The target was the coenzyme Q-binding protein COQ10 START domain-containing protein from Mesangiospermae.

Target sequence: MLGCFVSKRKNARLRNPNRLQLLLLLSLSLVAPTLYDDYHDNDTDDDDGGYYSYVGEEEVSEDSVSEDGVFIEIKKLQKNSRRIRSKISINASLDTVWKILIDYEKLADFIPSLAASKLIDKKDNFARLYQTGQQNLAFGLKFNAKAILDCYERDLQSFTSGKKRDIEFKMTEGDFQCFEGKWCIEQFTKPKTEDSLGQEFETTLSYLVDVRPKVWLPAHLIEGRICKEIKSNLTCIREEAQKVIGDALQDQ

Starting minibinder: MSEEELLEMLMKSLKQALEMYKNGQITEEQLEIVVVLIVEEVLEKVTSKKKIIEFFEEMLEEVEKVQ

The two are predicted to dock like this:
Amino acid sequence: MLGCFVSKRKNARLRNPNRLQLLLLLSLSLVAPTLYDDYHDNDTDDDDGGYYSYVGEEEVSEDSVSEDGVFIEIKKLQKNSRRIRSKISINASLDTVWKILIDYEKLADFIPSLAASKLIDKKDNFARLYQTGQQNLAFGLKFNAKAILDCYERDLQSFTSGKKRDIEFKMTEGDFQCFEGKWCIEQFTKPKTEDSLGQEFETTLSYLVDVRPKVWLPAHLIEGRICKEIKSNLTCIREEAQKVIGDALQDQ
Amino acid sequence: MSEEELLEMLMKSLKQALEMYKNGQITEEQLEIVVVLIVEEVLEKVTSKKKIIEFFEEMLEEVEKVQ
């Protein structure tokens, strides 16, 4: 009487593999061709070095200091939020780094995580930016982020030991639940002069951000990617500052 | 952290994402993003191809349990 019309659940095992199963099967296939590709670069038969080179890589955690000289510290805040403190030494004056940071629309030229950085509004010591980032994932997936940031350019602070200048920023609209923090440039005066042939100062760029994603993602997956992005951005800013100085010396 | 500690953490993340999907807390698209993020992290951080294959096979098993 009733059993004839409830056969749909008996056939649930006959459905095709879903997208997740297909993604994982494709991932297994990639590992197999990746193994083949590892040996494909032999144009001769005398490959004694290939066996050793990939074993030498180390997977060391970089929560404190990395090989590129970037310091990163991560603090877990309330549910899925992270506070990230980072810094890098830059062989350039505070004024040089400041000019790079406040040239907001040029940031996308050399910061890899920025696809666009557009100035919406500009006032004394204030800028409103529209910024976008895009990350391509495997299998044609994309992870996009966009934000409207209010930036507050603070005054130069001078001290006996040096000077400091900050840009405070806060997202007012965008793809995060929370995104706010600051850039801090500190230039310290070095008192030793006798054997100093170069610079008599030391400049540090610090980046502090509080971030909470709007879309739920496992916290350690996003923090690893955010940290990698921050390291890359700091390194690119250092390189731009050094390029600016190098170009200025050539124009002399 | 070691490769084993990383893989253990990633498997816990997959299981959490699958549970949230089953409970309607995340969409299938969000779950797919999590899966791809895990796959990319393994490929970037784990050097042993044997461990990679075993881990992806375990992921497939967990996905099949929810289906």

All structures and outcomes here were computed rather than measured, with each edit's effect inferred from a prediction of the interface.

Once L37F and L60V were introduced, the predicted interaction was essentially unaltered, so the starting design stayed as the baseline. In the binder's second helix, Phe37 kept leucine's contacts with target Leu221 and Arg225, reached Leu137 and Phe143, and made a backbone hydrogen bond to Arg225. In the third helix, the shorter Val60 held target Leu24 but lost Gln21. Gains and losses may have cancelled.

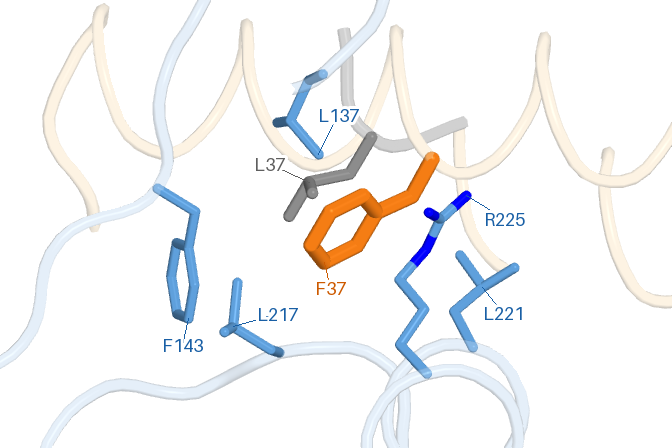
L37F near target Leu137, Phe143, Leu221 and Arg225, with the old side chain gray, the new one orange and target residues blue. Only one of the repeated predictions is pictured each time, with dashes for its possible hydrogen bonds; the text goes by what most predictions agree on, which may be fewer bonds.

The V36T and K49R mutant was predicted to bind far more tightly and became the baseline. Thr36, in the second helix, traded target Leu23 for Leu141 while keeping Leu137 and Ala138. In the third helix, Lys49 had touched target Thr34 and Leu35 and formed a salt bridge with Asp38, whereas Arg49 hydrogen-bonded to the backbone of Val31. The binder shifted, bringing its Gln30, Ile33 and Val34 against target Trp216. Covering that large ring plausibly helped, though neither edit could be credited separately.

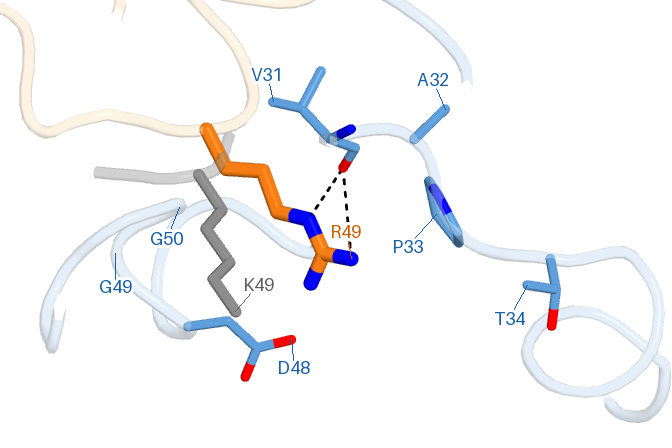
K49R beside target Val31, Ala32, Pro33 and Thr34.

With E32Y, S48Q and I53L, modelled binding weakened sharply. Tyr32, in the second helix, added target Leu23 and Leu141 but gave up glutamate's salt bridge with Arg19. Gln48, in a loop, only grazed target Tyr52, and Leu53, in the third helix, kept isoleucine's partners. Binder Ile26, Gln30 and Ile33 all left target Trp216, which may have outweighed the added contacts.

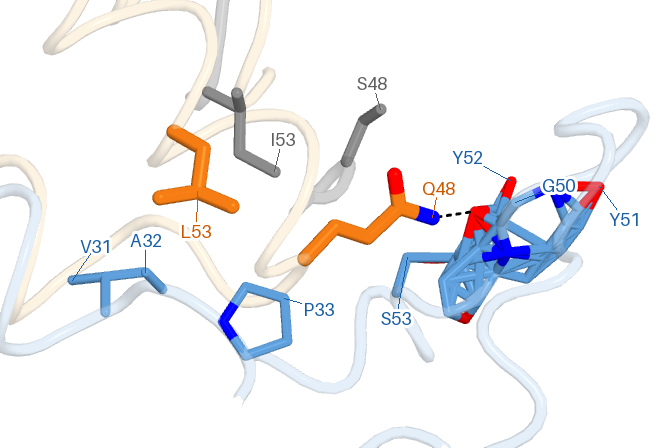
I53L and S48Q near target Val31, Ala32 and Tyr52.

The M9L, E44K and E64D substitutions enhanced predicted affinity and were carried forward. Leu9, in the first helix, lay against target His220 as methionine had. Lys44, in the second, lost a salt bridge with target Lys228 and sat loosely by Glu59, in an acidic stretch that might suit a positive charge. Asp64, in the third, exchanged contact with target Arg13 for a hydrogen bond to Gln21. Binder Ile33 also gained target Leu137.

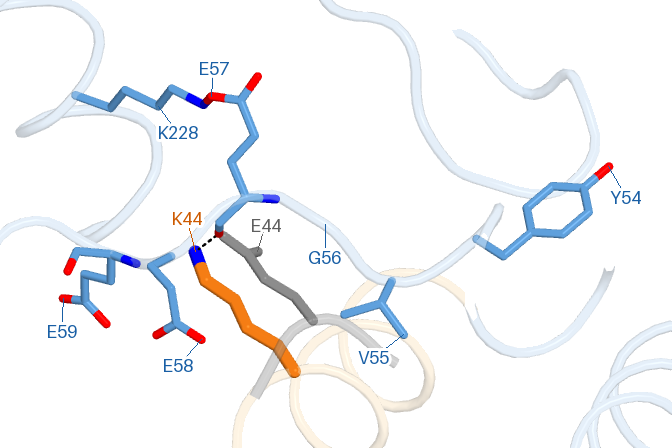
E44K among target Glu57, Glu58, Glu59 and Lys228.

Predicted binding, given E32L and L37P, dropped. Leu32 still touched target Arg19 but could not form a salt bridge, and Pro37 still met Leu221. Proline lacks the backbone NH that a helix needs, so it may have distorted the second helix, where binder Ile33 lost target Leu137 and Thr36 lost Leu141.

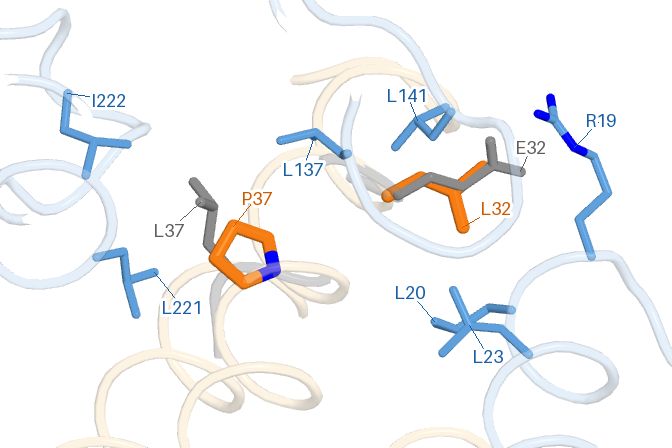
E32L and L37P with target Arg19, Leu20, Leu141 and Leu221.

Once K44R, I52D and I53M went in, the computed interaction weakened. Arg44 only skimmed target Gly56. In the third helix, Ile52 and Ile53 had both touched target Val31, but Asp52 had no steady partner and Met53 met Phe139 as the binder shifted. A carboxylate is a poor match for valine, making I52D a reasonable suspect.

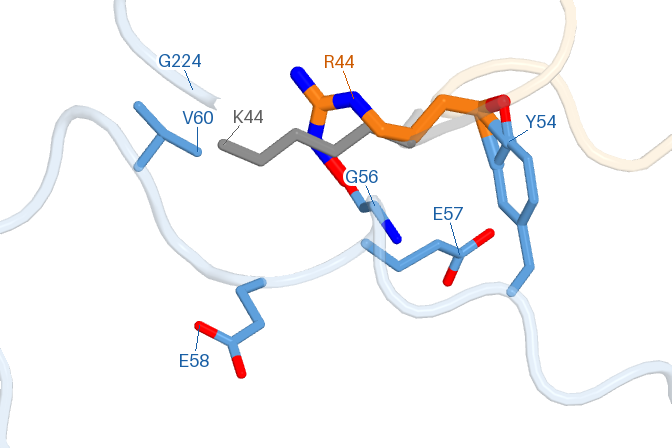
K44R near target Gly56, Glu57 and Glu58, with the old binder laid onto the new pose.

The I26Y, E32S and L60F mutant was expected to bind far less tightly than the baseline. Tyr26, in the loop after the first helix, added target Val215 and a hydrogen bond to the Trp216 backbone. Ser32 lost the Arg19 salt bridge, while Phe60 gained target Leu25. The binder moved, and its Gln30, Ile33 and Val34 came off Trp216.

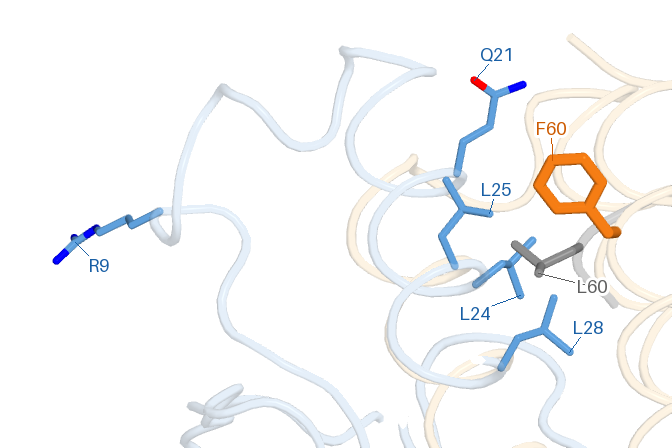
L60F beside target Gln21, Leu24 and Leu25.

With I26Y and Q30T, predicted binding again fell steeply. Tyr26 made the same new contacts, and Thr30, in the second helix, left target Trp216 for a faint touch on Leu217. Binder Ile33 and Val34 also lost Trp216. Since both Tyr26 mutants shifted this way, the bulky ring may have displaced the second helix.

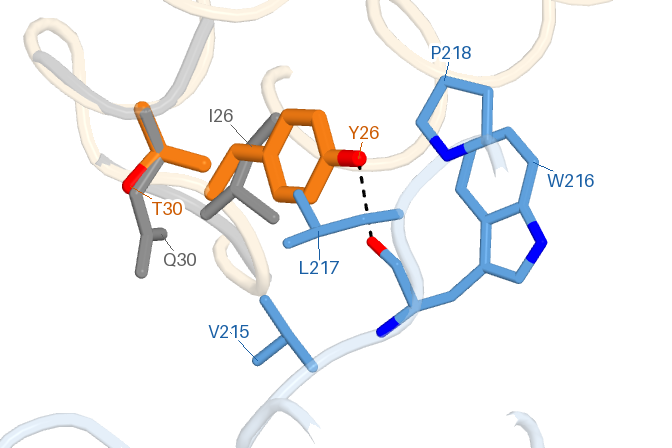
I26Y and Q30T around target Val215, Trp216 and Leu217, with the old binder laid onto the new pose.

The Q30I and I53N substitutions reduced modelled affinity. Ile30 kept contact with target Trp216, but binder Ile33 lost both Trp216 and Leu137. The short, polar Asn53 only brushed target Leu28, Val31 and Ala32. Either loosened patch could have contributed.

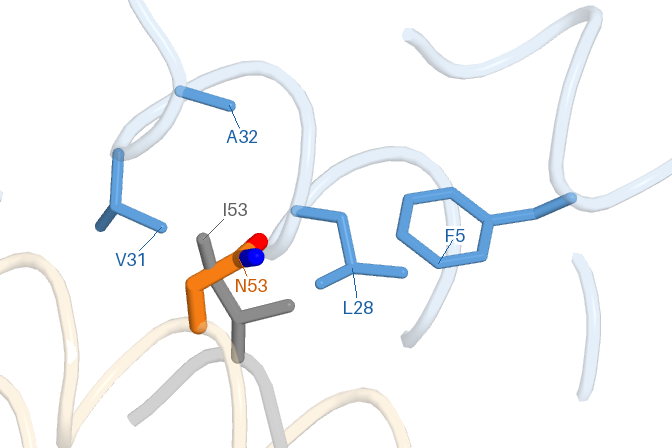
I53N facing target Leu28, Val31 and Ala32.

Computed binding, given E57N and L60Y, stayed level, and the baseline was kept. Asn57, in the third helix, touched target Leu28 as glutamate had. Tyr60 added Leu25 to leucine's contacts with Gln21 and Leu24, suggesting room for a ring but little reward for one.

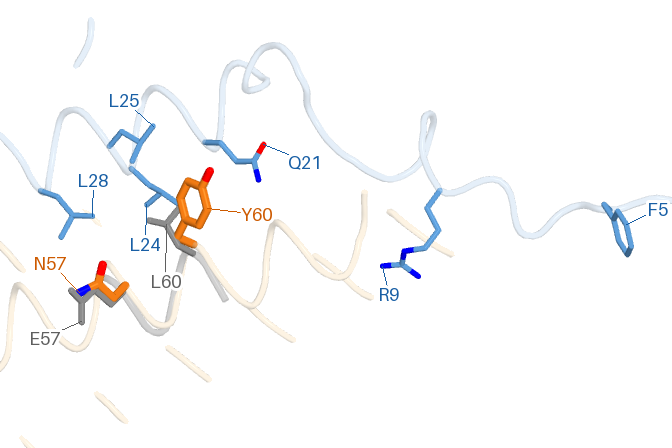
L60Y and E57N along target Gln21, Leu24, Leu25 and Leu28.

Once L9N, V34Y and K44H were introduced, the predicted interaction weakened greatly. Asn9 lost target His220, and His44 settled against Glu58. Tyr34 extended beyond valine's partner, Trp216, to Pro218 and Leu221, while the binder shifted and its Val39 left target Phe139. Crowding by the tyrosine and the loss of His220 were both plausible causes.

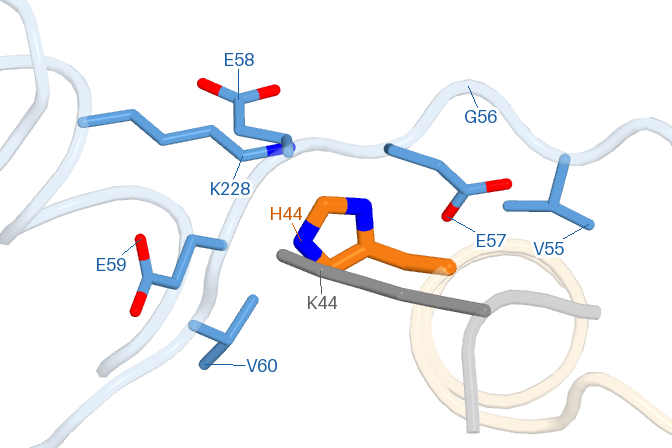
K44H near target Glu58, Glu59 and Lys228.

The L37W and I52V mutant was predicted to bind much less tightly. Val52 still touched target Val31. Trp37 left target Leu221 for Leu137, Phe143, Leu217, Ile222 and Arg225, with a backbone hydrogen bond to the last, and binder Val39 lost target Phe139. The contacts did not readily explain so large a drop, though tryptophan may have been too big where phenylalanine had fitted.

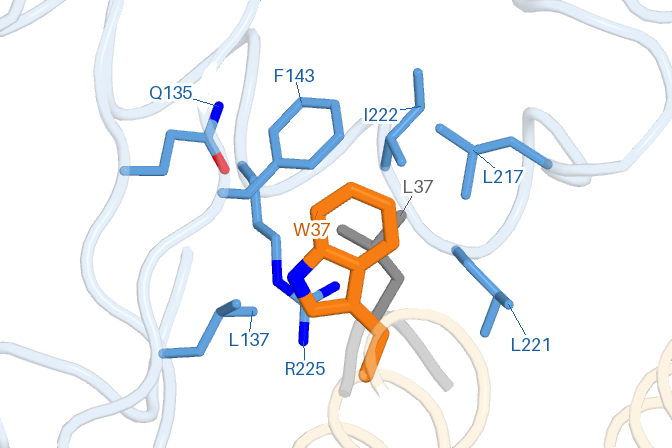
L37W among target Leu137, Phe143, Leu217, Ile222 and Arg225.

With Q30K and E32I, modelled binding improved, giving a new baseline. Lys30 stayed against target Trp216, where its long aliphatic stem could suit the ring. Ile32 kept contact with target Arg19 but lost Leu23 and the salt bridge, so that ion pair was evidently dispensable. The contacts alone did not account for the gain.

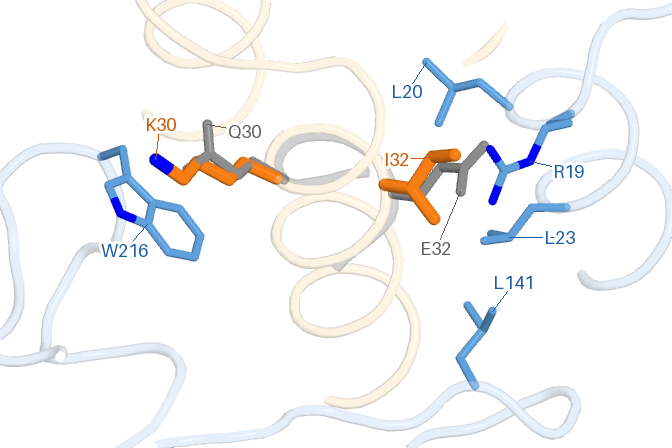
E32I and Q30K with target Arg19, Leu23 and Trp216.

The K30R, F56L and D64E substitutions were about neutral for predicted affinity and were not kept. Arg30 maintained contact with target Trp216, and Glu64, like aspartate, was only loosely engaged. In the third helix, Leu56 retained target Ser27 and Leu28 but fell short of Val31. New contacts from binder Glu57 to target Tyr36 and from Leu60 to Leu25 may have compensated.

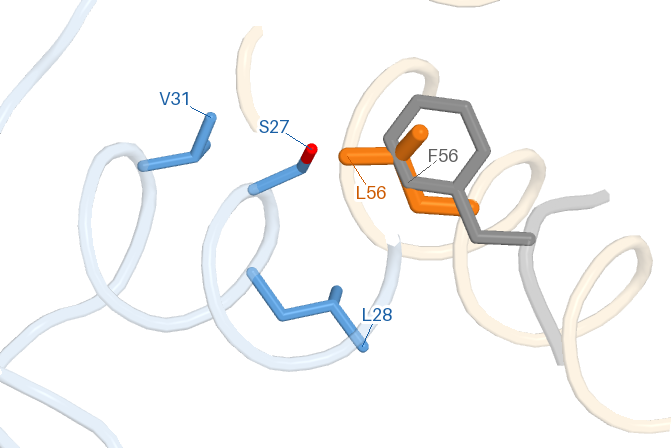
F56L beside target Ser27, Leu28 and Val31.

Modelled binding, given I32E, E41D and K44E, stayed level, leaving the baseline in place. Glu32 restored the salt bridge with target Arg19, and Asp41, in the second helix, formed one with Arg225. Glu44 paired with target Lys228, giving up lysine's contacts with Glu58 and Glu59. Even together, these ion pairs brought no net gain, perhaps because exposed charges are already well satisfied by water.

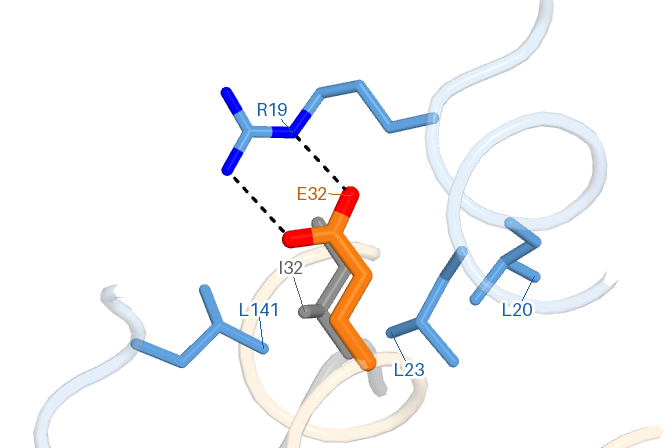
I32E near target Arg19, Leu20 and Leu23.

Once E41L and F56L were made, the computed interaction persisted about unchanged, so neither was kept. Leu41 rested against target Leu221, which glutamate had only grazed, and Leu56 again lost Val31. Binder Arg49 and Ile52 picked up target Tyr52, with no overall benefit.

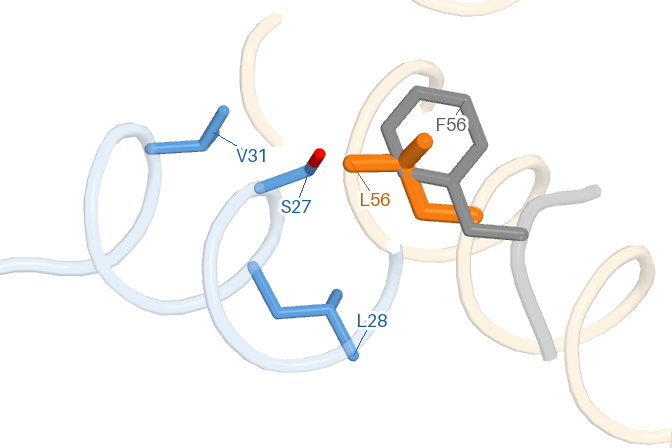
F56L facing target Ser27, Leu28 and Val31.

The Q16D and F56L mutant was expected to bind about as tightly as the baseline, which stayed. In the first helix, Gln16 had hardly reached target Val215, so little was lost when Asp16 found no steady partner. Leu56 behaved as before, reinforcing the inference that this position did not need a ring.

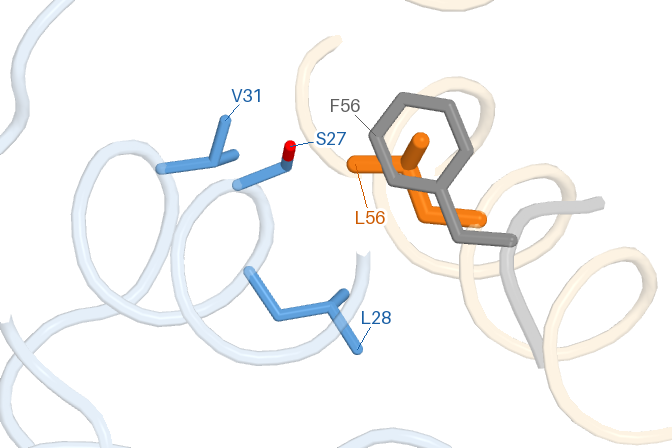
F56L next to target Ser27, Leu28 and Val31.

With S13D and I53K, predicted binding held steady, and the baseline was unchanged. Asp13, in the first helix, preserved serine's hydrogen bond to target His220 and added Pro218. Lys53 only skimmed target Leu28 and Val31, where isoleucine had sat snugly. Close contact there may have been optional, unless Asp13 offset its loss.

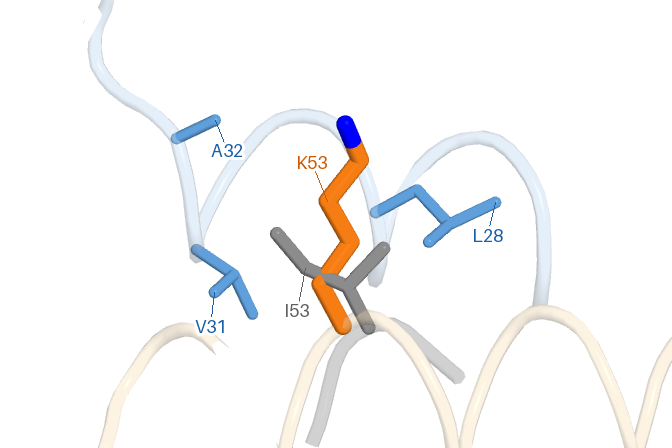
I53K near target Leu28, Val31 and Ala32.

The best design overall carried M9L, Q30K, E32I, V36T, E44K, K49R and E64D. It was predicted to bind far better than the start, with a confidently modelled interface.

Final minibinder: MSEEELLELLMKSLKQALEMYKNGQITEEKLIIVVTLIVEEVLKKVTSRKKIIEFFEEMLEEVDKVQ

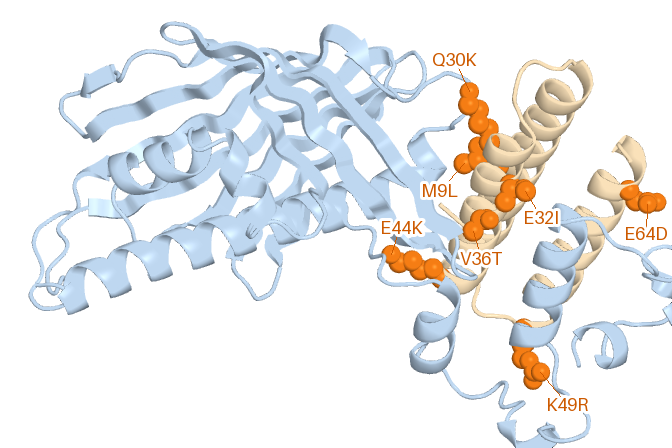
The whole final complex, with the target pale blue, the binder pale orange and side chains that differ from the start as orange spheres.

The predictions favored a binder that covered target Trp216 with compact hydrophobic residues (Ile26, Ile33 and Val34) and a long side chain at position 30, such as lysine or arginine. Binder Thr36 and Leu37 carried the interface across target Leu137, Leu141 and Leu221, while Glu40 paired with Arg225. At target His220, the favored arrangement was a nonpolar residue at binder position 9 and a hydrogen-bonding one at 13.

Against the target helix running from Leu20 to Val31, the models favored a nonpolar face built from binder positions 31, 35, 52, 56, 59, 60 and 63, with Arg49 bonding to the target backbone. Positions 56 and 60 tolerated both aliphatic and aromatic side chains, and position 44 appeared to accept either charge.

Although these edits were only tested in combinations, the predictions argued against tyrosine at binder positions 26, 32 and 34, tryptophan or proline at 37, and aspartate at 52. Adding contacts or salt bridges was not enough to raise predicted affinity, and it fell whenever the second helix lost contact with target Trp216.